The target was a heme-degrading domain-containing protein from Bacillota. Its binding site spanned helices and loops, with a mix of aromatic, aliphatic and charged side chains.

Target sequence: MENYYNYFVNKGNHPNKLDILKEEHKYIFEYFNLQTAALIMDKIIDEAKYYNRPFAARIVYNNKIIRQCFVNSYNEESIKWLGRKERVCLETKHSSYFIFLDNIDTHNYNQMIFDEEYGLCGGSFPIFIKGVPAGAITVTGLRPHEDHQVIVKALEKLF

Starting minibinder, 63 residues long: MKLYIMRAIIQYNGGLEPDENSQQEFFEKAKENGYVDESDKEEVEELFKEIDWKDDEFLKKFF

Co-folded model of the target and the binder:
Amino acid sequence: MENYYNYFVNKGNHPNKLDILKEEHKYIFEYFNLQTAALIMDKIIDEAKYYNRPFAARIVYNNKIIRQCFVNSYNEESIKWLGRKERVCLETKHSSYFIFLDNIDTHNYNQMIFDEEYGLCGGSFPIFIKGVPAGAITVTGLRPHEDHQVIVKALEKLF
Amino acid sequence: MKLYIMRAIIQYNGGLEPDENSQQEFFEKAKENGYVDESDKEEVEELFKEIDWKDDEFLKKFF
């Protein structure tokens, strides 16, 4: 019947959260340095340009922002949203998209949805190095599931 | 209160339009966690009616 998109889904229904979890287990780094972060950011920018929309991204490693970019505009609201999504990712050790999907049926993260400092939506992805959490890759400016996909597409090109 | 309760409604329902049972469930969970009380019930019901679940520009204001 009707095949439609909305702000949170690509084709009518949410993806299976277990498929998102598989992405998280697949994209675990053996090595990570500042050159790795630069390559990730370059691939994110390449992927995002096809959307032709304002876009912001940042990479946090060891509690420091080591890369940040703004494409087509600087916006204080984008900085806040980078922080909101990133906080979900850093605290849970999962992508913010996984946590968004998980909360739909478990409601284990309702404390976060009532707190302005969190953003339960796609767009932040954890950095694990040899299985140890080390940071997050965060993007904003597209629909939340598109933000997530931009990160995954960038990682796919490095793995 | 109004702004972040509306964002919470949207996030609780996964960005998809809820049925009446889901709306009541949200209200009870918000009450259990101390974010609203029974006197807020009509206001919360009105917030559900204000959400345009199919309008990207509306939803973008919250995300």

All structures were computed, and every statement about binding came from a prediction of interface quality, not a measurement. Each design was compared with the parent sequence, meaning the best one found up to that point.

## Design 1: F63Y

The binder's C-terminal Phe63 lay against the target's Tyr7, Phe8, Trp81 and Cys121, and F63Y added a hydroxyl to its ring. The mutation was predicted to weaken binding greatly and was discarded. The binder shifted, with Tyr63 meeting target Cys121, Arg143 and Pro144 and its backbone hydrogen-bonding to Lys85 and Thr140. The hydroxyl probably suited the original hydrophobic surroundings poorly.

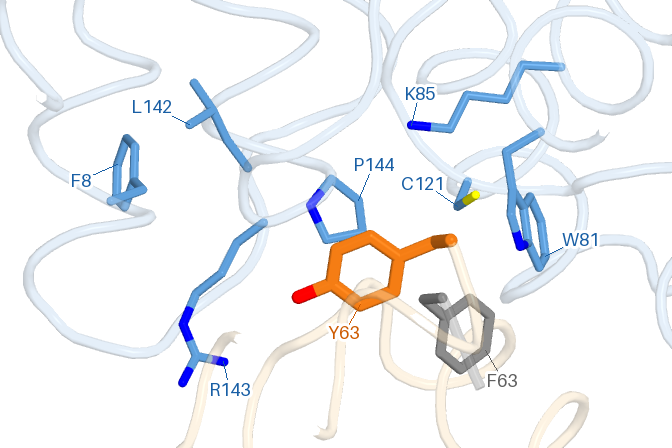
F63Y, with the old side chain gray, the new one orange, and target residues including Trp81, Cys121 and Pro144 blue. These views use one predicted model apiece and draw its polar contacts as dashes; a bond that most other predictions lack is treated as absent in the text.

## Design 2: Y4F

Y4F removed the hydroxyl from binder Tyr4, which touched target Glu116 from helix 1. The modelled interaction got stronger, and this became the parent sequence. In a shifted pose, Phe4 reached target Phe114 and Asp115 as well as Glu116, while binder Glu57 gained a salt bridge to target Arg53. A less polar ring may have settled more easily beside Phe114.

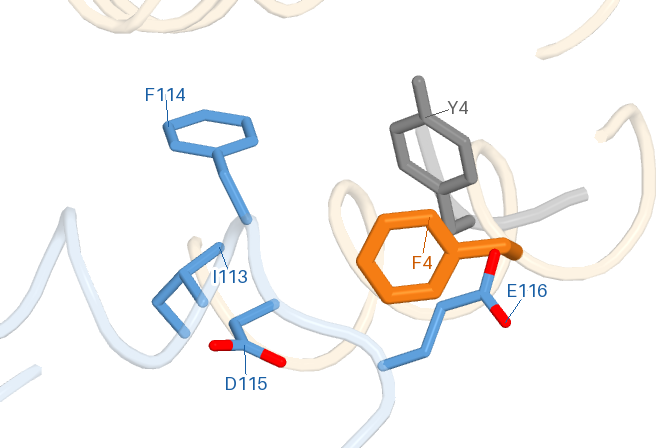
Y4F beside target Phe114, Asp115 and Glu116.

## Design 3: Q11E, K29S, E57K

Q11E put a negative charge on Gln11, which contacted target Asn103, Gly119 and Leu120. K29S shortened a helix 2 residue resting on target Phe114, and E57K reversed the charge paired with target Arg53. By the model, the design was less likely to bind, so it was dropped. Glu11 kept a hydrogen bond to the Leu120 backbone and Ser29 formed one with target Asn110, but the salt bridge vanished. That loss was a plausible cause, though the mutations were not tested separately.

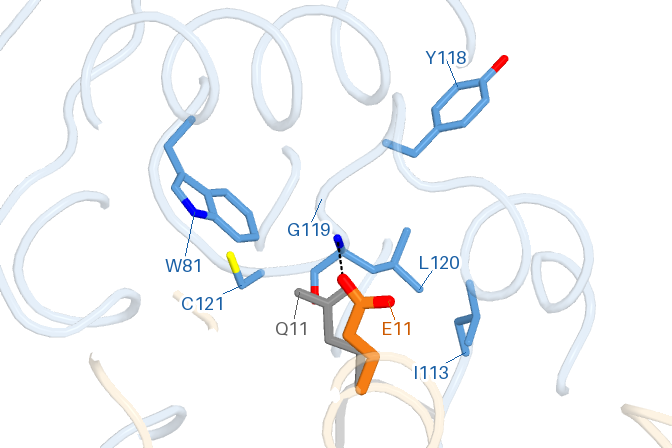
Q11E near target Ile113, Gly119 and Leu120.

## Design 4: N33Y, Y35V, K54N

N33Y in helix 2 and Y35V in the following loop changed residues bordering target Phe114, while K54N replaced a loop lysine lying against target Tyr5. Together they were predicted to strengthen binding, and all were carried forward. Tyr33 spread across target Asn110, Gln111 and Phe114, Val35 stayed on Phe114, and the Asn54 backbone hydrogen-bonded to target Asn3. The ring's broader coverage may have helped, but no single mutation could be credited.

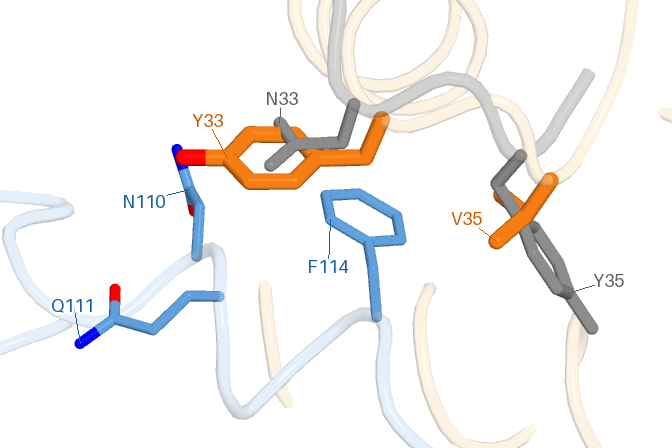
N33Y and Y35V with target Asn110, Gln111 and Phe114.

## Design 5: D55N

D55N neutralized a binder loop aspartate that only grazed target Asn3. Predicted binding was essentially unchanged, and the parent sequence was kept. Asn55 made no lasting contact, suggesting that this position contributed little.

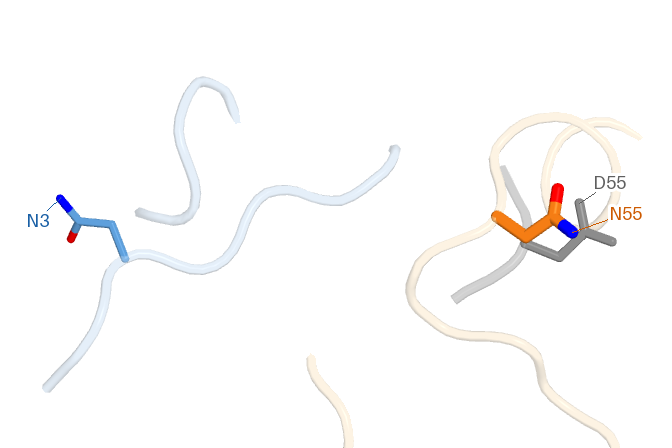
D55N near target Asn3.

## Design 6: Y12W

Binder Tyr12, in helix 1, nestled against target His107, Asn110 and Ile113, and Y12W enlarged its ring system. The modelled interaction got weaker, so tyrosine stayed. Trp12 touched target His107, Ile113 and Phe114 and hydrogen-bonded to Asn110. These contacts did not explain the decline, although the bulkier indole may have fitted less comfortably.

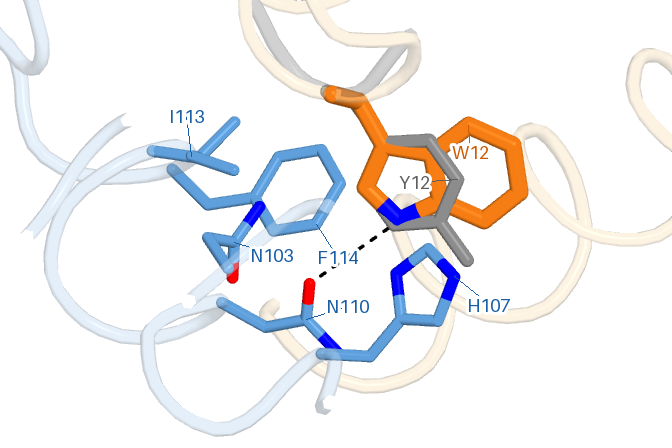
Y12W among target His107, Asn110, Ile113 and Phe114.

## Design 7: D56E

D56E lengthened an acidic side chain in helix 4 that touched target Tyr4 and formed a salt bridge with target Arg143. The model found binding about equally likely, and the mutation was not adopted. Glu56 lost the tyrosine contact but preserved the salt bridge, so charge seemed to matter more than length.

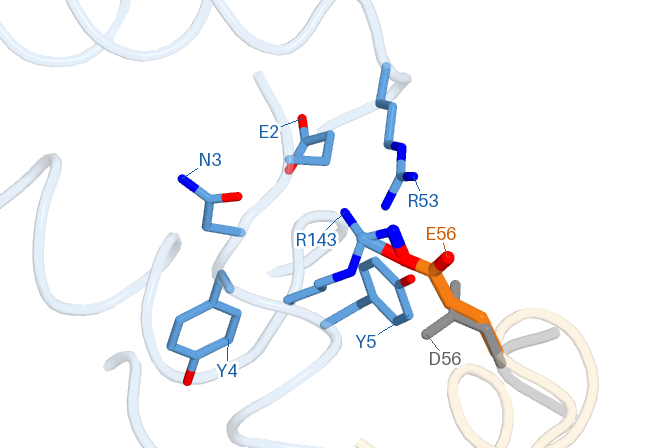
D56E with target Tyr4, Arg53 and Arg143.

## Design 8: N54D

N54D placed a negative charge on binder Asn54, whose backbone hydrogen-bonded to target Asn3. The computed interaction held roughly steady, and the parent sequence remained. Asp54 had no persistent partner on the target, which suggested that the hydrogen bond was dispensable.

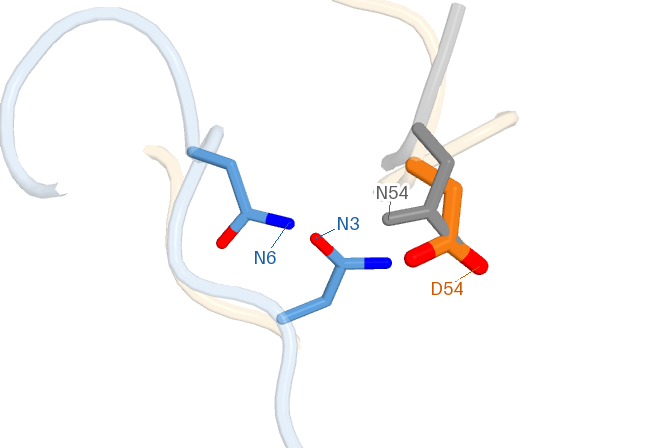
N54D near target Asn3 and Asn6.

## Design 9: F4Y, F26Y, K61A

F4Y restored the hydroxyl on the ring beside target Phe114, Asp115 and Glu116. F26Y added another where helix 2 met Phe114, and K61A trimmed a helix 4 lysine that only brushed target Trp81. The combination was predicted to weaken binding sharply and was rejected. Binder Tyr4 hydrogen-bonded to the Phe114 backbone, while the other mutated positions kept their partners. Polar groups around Phe114 may have been costly, but this design alone could not apportion the loss.

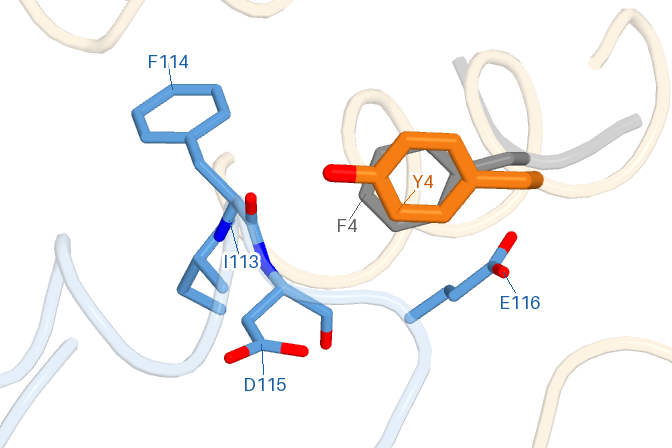
F4Y with target Ile113, Phe114, Asp115 and Glu116.

## Design 10: F4Y

Here F4Y was made alone, again altering the ring that lay along target Phe114, Asp115 and Glu116. The modelled interaction weakened, and Phe4 was retained. The tyrosine hydrogen-bonded to the backbones of Phe114 and Asp115, but such bonds may not have repaid the cost of stripping water from its hydroxyl. The result agreed with design 2 and implied that F26Y, K61A or both had added to the larger loss in design 9.

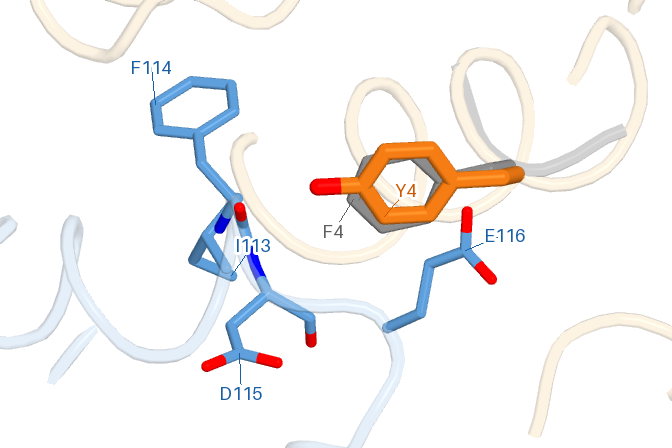
F4Y beside target Phe114, Asp115 and Glu116.

## Design 11: F63M

In the parent sequence, binder Phe63 now sat against target Tyr5, Cys121 and Pro144. F63M exchanged its rigid ring for a flexible, nonpolar chain. This design was more likely to bind, by the model, and became the parent sequence. Met63 kept Cys121 and Pro144 and reached target Phe100 in place of Tyr5. Methionine probably adapted to this hydrophobic patch better than phenylalanine, without bringing in tyrosine's polar hydroxyl.

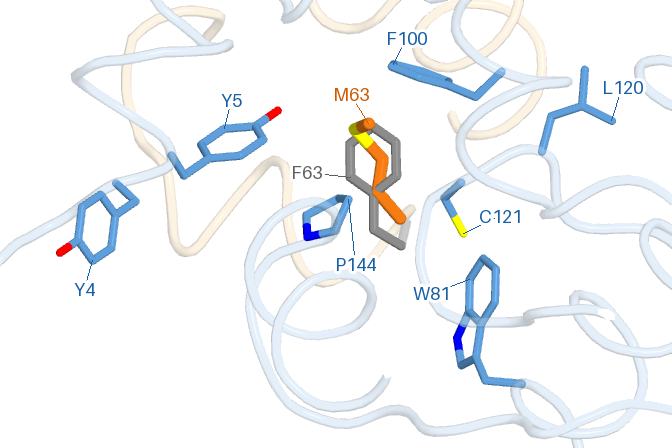
F63M among target Tyr5, Phe100, Cys121 and Pro144.

## Design 12: M1I

M1I changed the binder's first residue, which had no stable contact with the target. Predicted binding stayed about level, and Met1 was kept. Ile1 was equally unengaged, which probably explained the result, even though binder Asp56 and Leu59 picked up contact with target Phe8.

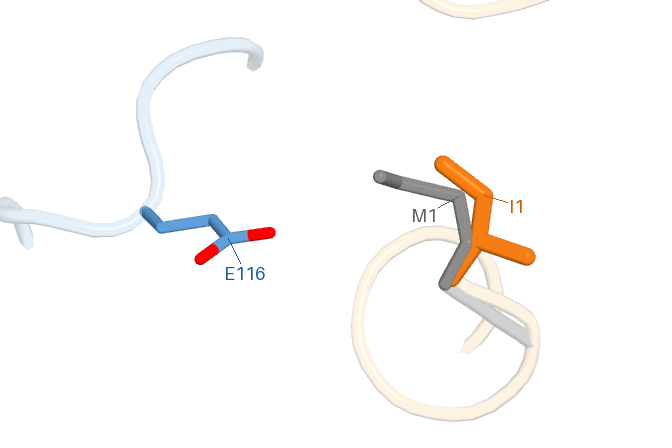
M1I with target Glu116.

## Design 13: F26A, Y33F, M63A

F26A removed a ring from beside target Phe114, and Y33F took the hydroxyl off the residue covering target Asn110, Gln111 and Phe114. M63A cut back the side chain touching target Phe100, Cys121 and Pro144. The mutations were predicted to weaken binding, and none was kept. Phe33 held the same partners, but Ala26 scarcely reached Phe114, and Ala63 traded Phe100 for target Phe8. Lost hydrophobic bulk at either alanine was a likely, though unisolated, cause.

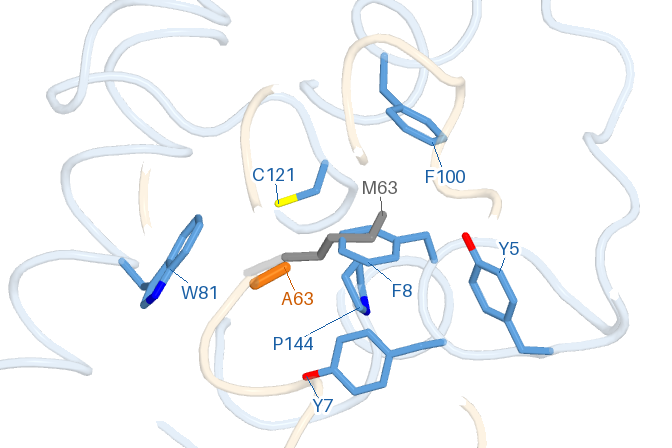
M63A near target Phe8, Phe100, Cys121 and Pro144.

## Design 14: Q11K

Binder Gln11 fitted against target Gly119 and Leu120 and hydrogen-bonded to the latter's backbone. Q11K replaced it with a longer, positively charged residue. The modelled interaction got much weaker, so glutamine remained. Lys11 touched only target Ile113, and binder Arg7 lost contacts with target Trp81, Arg84 and Glu116. Unlike glutamine or glutamate, lysine's charged side chain cannot accept a hydrogen bond, and losing that anchor may have unsettled helix 1.

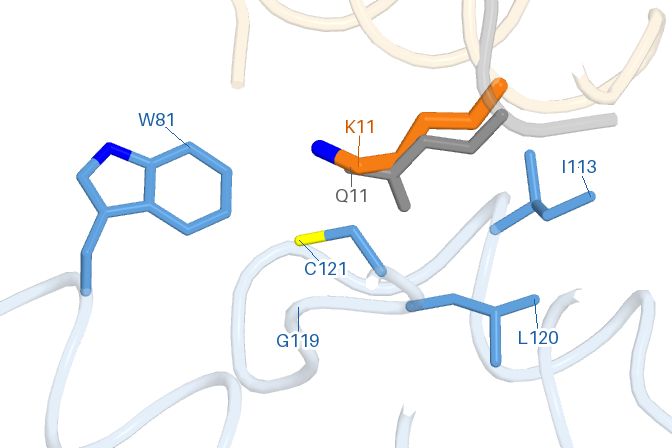
Q11K with target Trp81, Ile113, Gly119 and Leu120.

## Design 15: F26L

F26L swapped the binder ring resting on target Phe114 for a smaller aliphatic group. The model made binding less likely, and the parent sequence stood. Leu26 still touched Phe114, so the difference may have lain in the quality of packing, with two rings sharing more surface.

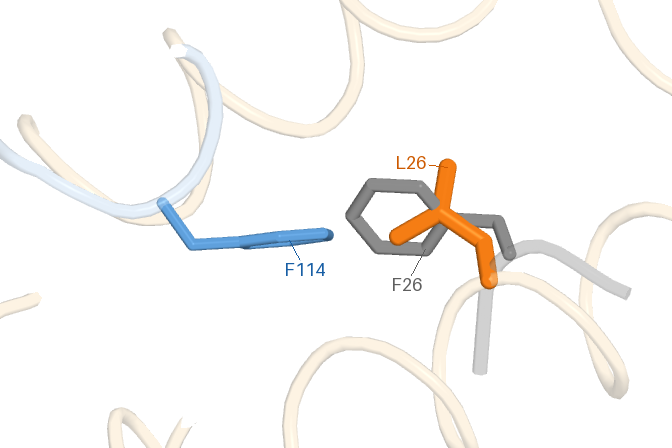
F26L beside target Phe114.

## Design 16: K29Y

K29Y put an aromatic ring in place of the helix 2 lysine that leaned on target Phe114. Predicted binding hardly moved, and the mutation was left out. Tyr29 reached target His107 and Asn110 as well as Phe114, but the wider contact brought no evident gain, for reasons the structure left unclear.

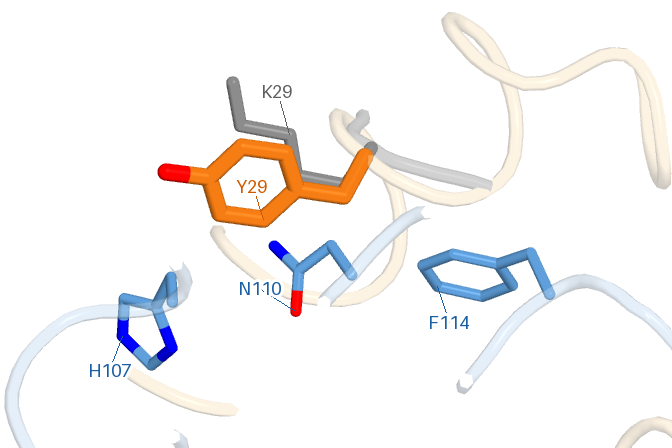
K29Y with target His107, Asn110 and Phe114.

## The best design and its lessons

Design 11 was the best overall. It carried Y4F, N33Y, Y35V, K54N and F63M, had a confidently modelled interface, and was predicted to be far more likely to bind than the starting minibinder.

Final sequence: MKLFIMRAIIQYNGGLEPDENSQQEFFEKAKEYGVVDESDKEEVEELFKEIDWNDDEFLKKFM

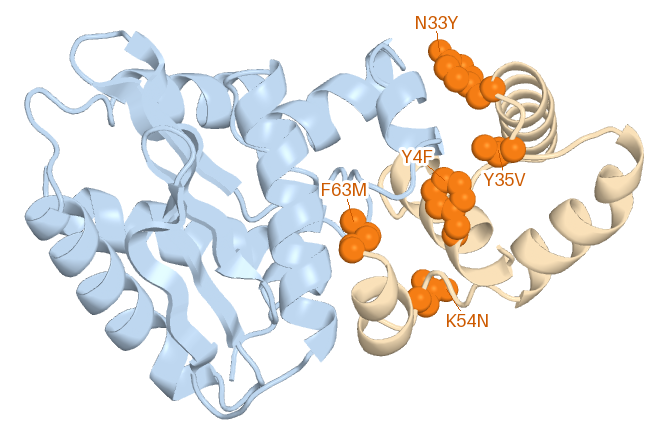
The final complex, with the target pale blue, the binder pale orange, and side chains that differ from the start as orange spheres.

The predictions favored a largely hydrophobic cradle around target Phe114, built from binder Phe4, Ala8, Phe26, Lys29, Ala30, Tyr33 and Val35. Phenylalanine was preferred over tyrosine at position 4 and over leucine at position 26. On helix 1, they favored Gln11 bonded to the target's Leu120 backbone and Tyr12 against target His107 and Ile113. At position 63, they favored flexible, nonpolar methionine against target Phe100, Cys121 and Pro144. The binder's acidic Asp56 and Glu57 paired with target Arg143, and Glu57 also with Arg53; either acid served at position 56.

The changes to avoid, by the model, were a ring hydroxyl at binder position 4 or 63, lysine at 11 and tryptophan at 12. Alanine at 26 or 63 and charge reversal at 57 were also suspect, though tested only in combination. The single mutations at positions 1, 29, 54 and 55 made little predicted difference, and an added contact or hydrogen bond was no guarantee of stronger modelled binding.